# Editing a minibinder against the ORP11 PH domain

The target is the PH domain of human oxysterol-binding protein-related protein 11 (ORP11).

Target sequence: MENVYGYLMKYTNLVTGWQYRFFVLNNEAGLLEYFVNEQSRNQKPRGTLQLAGAVISPSDEDSHTFTVNAASGEQYKLRATDAKERQHWVSRLQICTQ

Starting binder sequence: SRMERIRRLMREAVRRIMRSPSLENIRRRGRKYMEDALDDLRAGVARGILDPEEAREFLRDYEEAKELYERELRKLQ

Co-folded model of the target and the binder:
């Protein structure tokens, strides 16, 4: 089982801006879940996104931002610390969208 | 500061929207951005995150960004 997890910044809104959230990719369920922090990962996730049919889009404006657009129409705008971490997440997420 | 960041992001958003490939995209994205910004202001006030002076600054910056957007849009029509 190769689950990916770690902190990413998630855009929340114009007032509160980018916030760190702990993300967990559940390969078996095809879900991207996030929590306020790692300590809360065993509780109900703060958000859950279905990855089947989702579109993963790296940003053209920088090397570390990407979006996850779920088939439902819900979008997470996310930011890794660098291009390598972004590519790691994007590649793993894209597998789950199929 | 948070308020300086918000002002900068609004102006940057307008510039980005004006670079859209079509007039239709510019209108749609501009309308959505401005609506979303007001929703964010309302939520920030309702949640107690913005104090009254910050709310006034937000609204002032919003009106300036909206004016910039509308002026630039008129140049394209």

All structures and binding outcomes here are computer predictions, not measurements.

## E63R

Problem: What does E63R, a charge reversal in binder helix 3, do to the starting design?

Solution: Computed binding is essentially unchanged. Neither side chain keeps a contact with the target, which probably explains the indifference. The starting design remains the parent, the best so far and the basis for further edits.

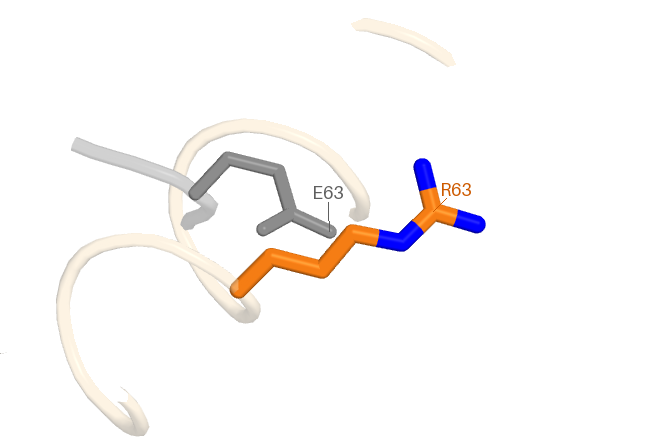
E63R, with the old side chain gray and the new one orange; target residues, otherwise blue, are too distant to appear. The close-ups each come from a single predicted structure, whose polar contacts are dashed; the description keeps to bonds found in a majority of the models.

## L41I + L50M

Problem: How does the binder take two conservative edits, L41I + L50M?

Solution: It is a poorer predicted binder, so the parent stays. In the parent, loop residue L50 rests against target V15, which L41 in helix 2 only grazes. The variant cannot be placed reliably on the target, and neither edit can be singled out.

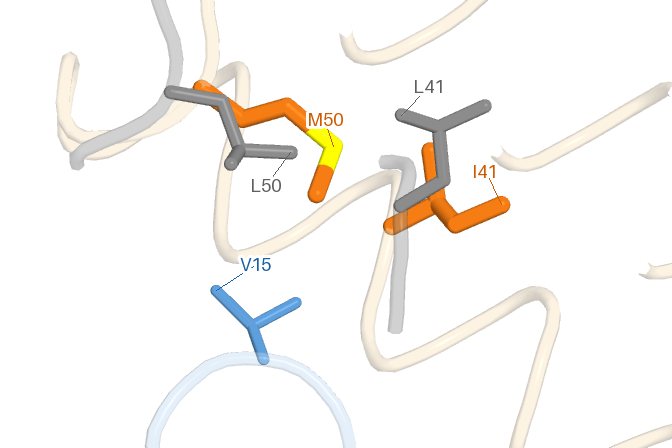
L41I + L50M beside target V15.

## F58L

Problem: What happens when F58L replaces an aromatic ring in helix 3?

Solution: Predicted binding holds about level, and the parent is kept. F58 lies against target L14 and V15, whereas leucine makes no lasting contact. Binder R5 also loses its hydrogen bond to the L14 backbone. These losses do not explain the level result.

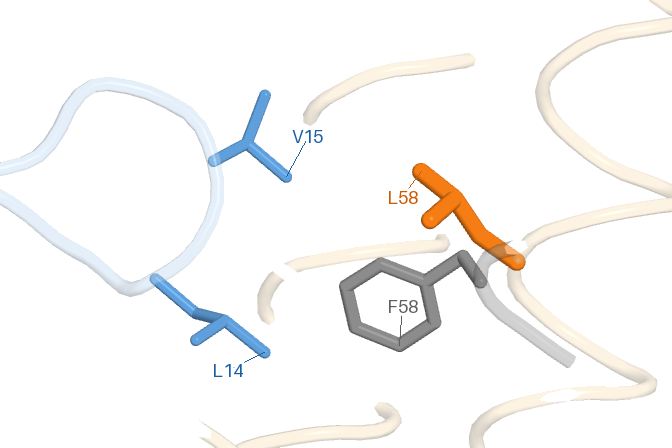
F58L with target L14 and V15.

## R5Y

Problem: What does R5Y in helix 1 do?

Solution: It brings a large predicted loss and is dropped. R5 hydrogen-bonds to the backbone of target L14 and V15; with tyrosine, no dependable binding mode emerges. Arginine's flexible reach and several donors probably suit this loop's carbonyls better than a rigid phenol.

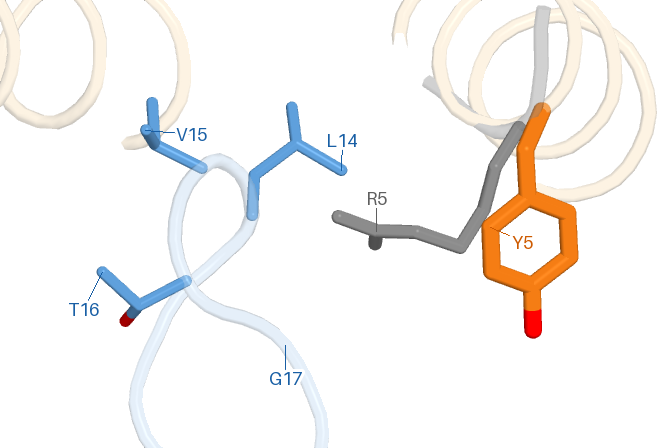
R5Y overlaid on the parent's pose, with target L14, V15, T16 and G17.

## R16E + E35L

Problem: How does R16E + E35L, spanning helices 1 and 2, compare with the parent?

Solution: Computed binding goes down sharply, and the pair is discarded. Binder R16 only brushes target E61, and binder E35 has no stable target partner. The variant's placement is uncertain, and such sparse contacts leave the loss unexplained.

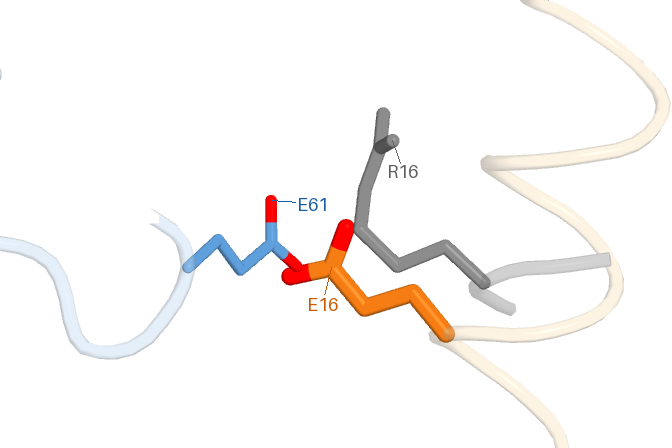
R16E from the paired design, overlaid on the parent's pose near target E61.

## G44L

Problem: What follows when G44L adds a side chain to helix 2?

Solution: The edit is predicted to weaken binding and is not kept. G44 sits just within reach of target V15, while the variant has no trustworthy pose. Leucine may crowd the target loop where glycine leaves room.

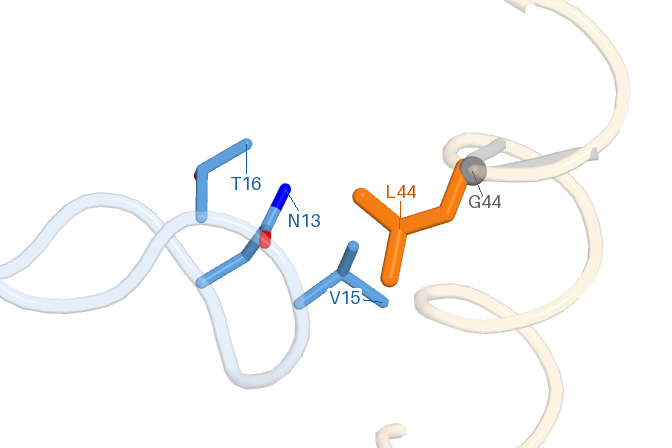
G44L overlaid on the parent's pose, with target N13, V15 and T16.

## R16E

Problem: What does R16E do alone?

Solution: Predicted binding scarcely moves, and the parent stands. The glancing contact with target E61 disappears at no evident cost. The earlier paired loss therefore seems to involve E35L, alone or in combination.

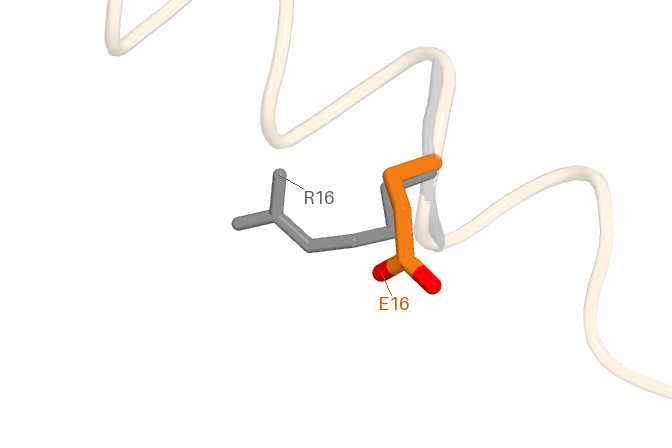
R16E with the parent overlaid on the new pose and no target residue close enough to show.

## M10L + K32E

Problem: What comes of M10L + K32E, in helices 1 and 2?

Solution: The result is a large predicted gain, and this design becomes the parent. Binder position 10 touches target L14 before and after. Where K32 has no steady partner, E32 hydrogen-bonds to target Y34 and Y76 and lies against both and G47, despite the like charge of target E74 nearby.

The binder also settles differently. Its R28 gains a salt bridge to target E74 and a hydrogen bond to the T48 backbone. Binder R5 bonds to target N13 and releases the V15 backbone, while binder D40 loses its N13 contact and L14 backbone bond. A carboxylate accepting bonds from tyrosine hydroxyls plausibly anchors helix 2 on the target's strands, but neither edit is tested alone.

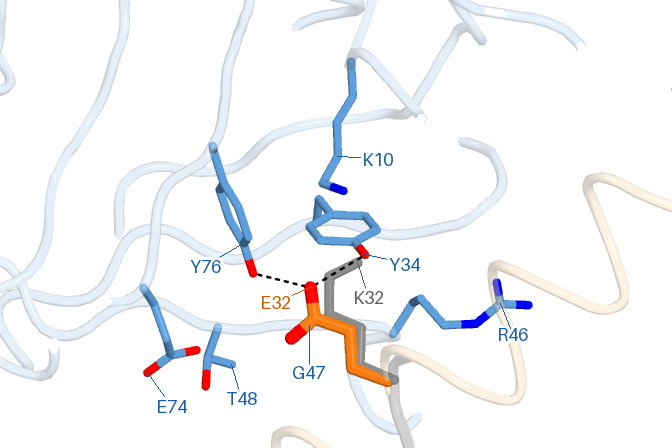
K32E with the previous binder overlaid on the new pose, among target residues including Y34, G47, E74 and Y76.

## A43Q

Problem: How does the longer, polar side chain of A43Q fare in helix 2?

Solution: Computed binding goes down, so alanine stays. Both residues merely skim target T16 and Q19, and binder R5 loses its hydrogen bond to target N13. Glutamine appears to add bulk without finding a partner.

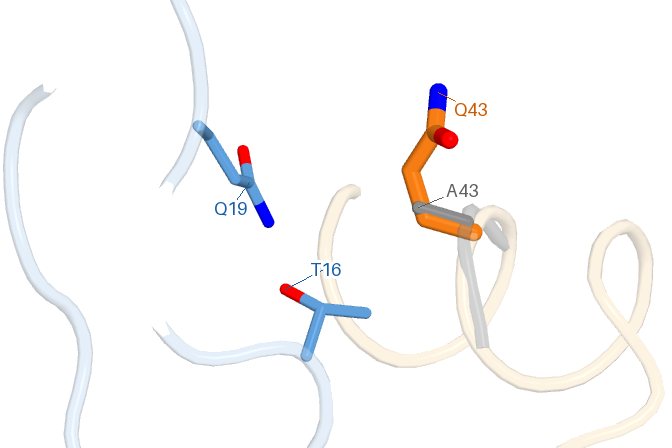
A43Q near target T16 and Q19.

## D36I

Problem: What is the effect of D36I, which makes a helix 2 position hydrophobic?

Solution: The design is a much poorer predicted binder and is set aside. D36 forms salt bridges with target K10, R21 and R46 and hydrogen-bonds to Y34; isoleucine hardly reaches R46. Binder R31 also loses target K44 and P45, and R5 its bond to N13. This basic cluster seems to need a compensating negative charge.

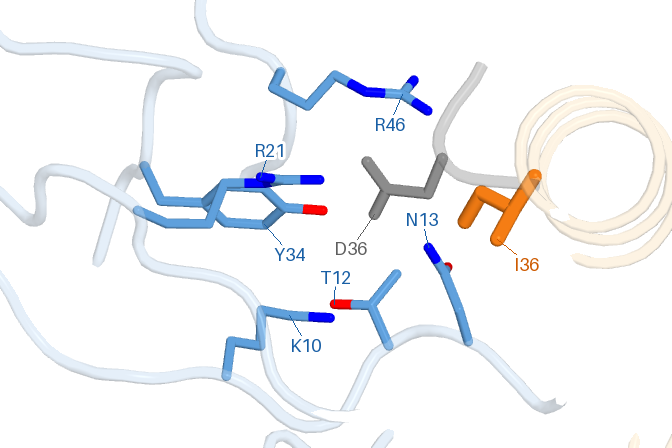
D36I with target K10, T12, N13, R21, Y34 and R46.

## E35R + D36E

Problem: What do the neighbouring helix 2 edits E35R + D36E do?

Solution: They are predicted to weaken binding greatly, and the parent stays. Binder E35 loses its salt bridge to target R46, and position 36 leaves the basic cluster despite keeping its charge. The binder moves, regaining some starting contacts but losing the R28 links to target T48 and E74. Repulsion between R35 and target R46, glutamate's extra length, or both could be responsible.

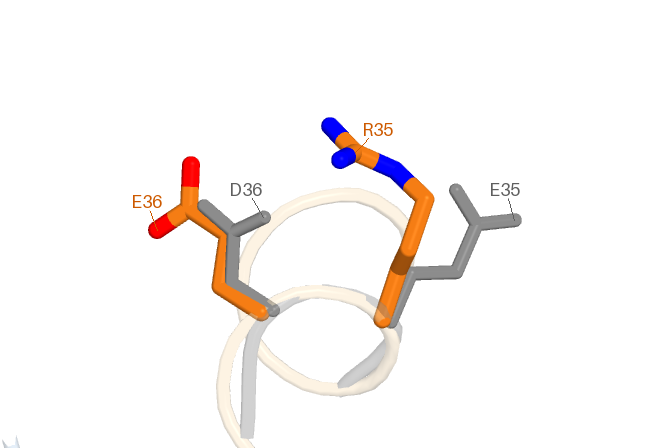
E35R + D36E with the parent overlaid on the new pose and no target residue near enough to draw.

## R29N + R31G

Problem: How does removing two helix 2 arginines with R29N + R31G affect the design?

Solution: A large predicted loss follows, and both arginines are retained. In the parent, R29 leans on target E74, while R31 lies along target K44 and hydrogen-bonds to the P45 backbone. The variant has no reliable placement. Lost contacts may contribute, as may glycine's tendency to loosen helices.

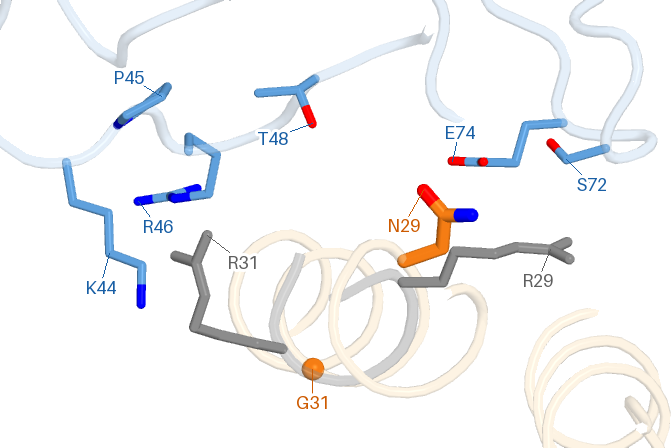
R29N + R31G overlaid on the parent's pose, with target residues including K44, P45 and E74.

## E35L

Problem: What does E35L do by itself in the current parent?

Solution: It is predicted to strengthen binding and is carried forward. Leucine gives up the salt bridge to target R46 but still rests against that residue, while binder L10 loses contact with target L14. Leucine may cover the arginine's nonpolar stem well or stabilize helix 2. Its earlier failure comes with R16E and a parent in which position 35 does not engage the target.

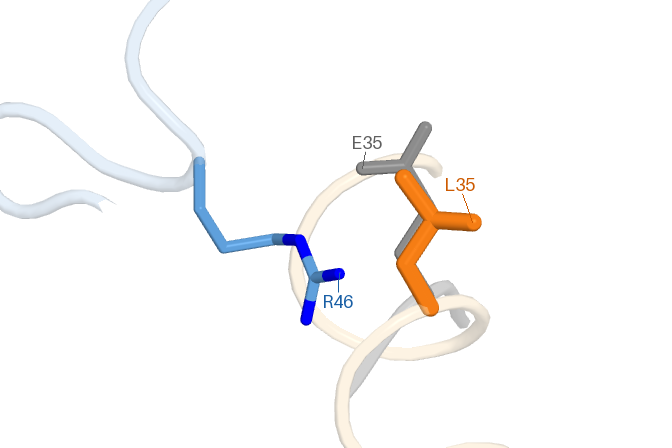
E35L beside target R46.

## R31D

Problem: What happens when R31D reverses a helix 2 charge?

Solution: Computed binding falls steeply, and the edit is dropped. R31 sits near the like charge of target K44, yet nestles against it and bonds to the P45 backbone. Aspartate does neither, and binder E32 and D36 lose packing against target G47 and R46, respectively. Reach and hydrogen-bond donation apparently outweigh charge matching here.

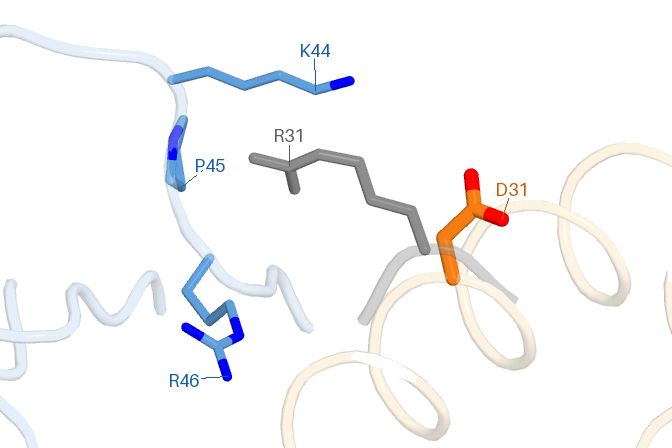
R31D with target K44, P45 and R46.

## Y33F + L35D

Problem: How does Y33F + L35D in helix 2 compare with the parent?

Solution: It is a far poorer predicted binder and is not adopted. Binder position 33 loses a faint contact with target L14, while D35 still touches target R46. Binder P21 gains contact with target S72, but R31 loses its bond to target P45 and D36 its packing on R46. Short, helix-disfavoring aspartate may unsettle this segment, though Y33F could also contribute.

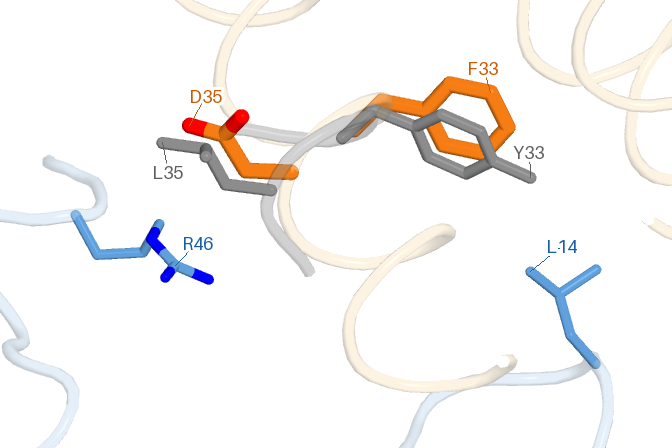
Y33F + L35D with target L14 and R46.

## R16E in the current parent

Problem: What does R16E do alongside M10L + K32E + E35L?

Solution: This time it causes a large predicted loss, so R16 stays. The arginine has no persistent target contact, and the variant cannot be positioned with confidence. The contacts offer no explanation, but an edit that is neutral in one parent need not be in another.

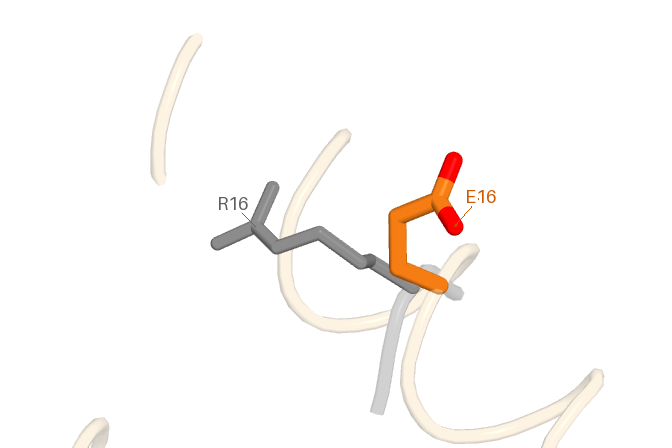
R16E overlaid on the parent's pose, with no target residue within drawing range.

## The final design and what the predictions favor

The best design carries M10L + K32E + E35L. It is a far better predicted binder than the start, with a confidently modelled interface.

Final sequence: SRMERIRRLLREAVRRIMRSPSLENIRRRGREYMLDALDDLRAGVARGILDPEEAREFLRDYEEAKELYERELRKLQ

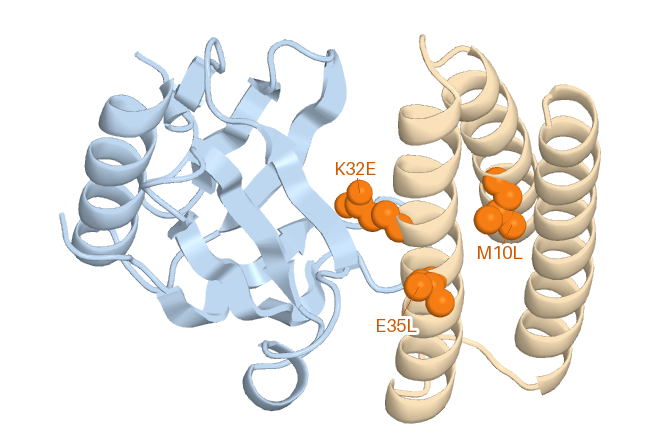
The final complex, with the target pale blue, the binder pale orange and the M10L + K32E + E35L side chains as orange spheres.

The predictions favor a helix 2 that presents carboxylates to the target's strands: D36 to K10, R21 and R46, D39 to R21 and R46, and E32 to Y34 and Y76. Beside them, leucine is preferred to glutamate at binder position 35. Long binder arginines flank this patch, with R28 and R29 at target E74 and R31 at the P45 backbone.

The target loop around L14 and V15 takes hydrophobic cover from binder I6, L9, I49, L50 and F58, while binder D40 hydrogen-bonds to target T12, T16 and Q19.

On the binder, the predictions disfavor isoleucine at 36, aspartate at 31, tyrosine at 5, the bulkier residues tried at 43 and 44, and, in the final design, glutamate at 16.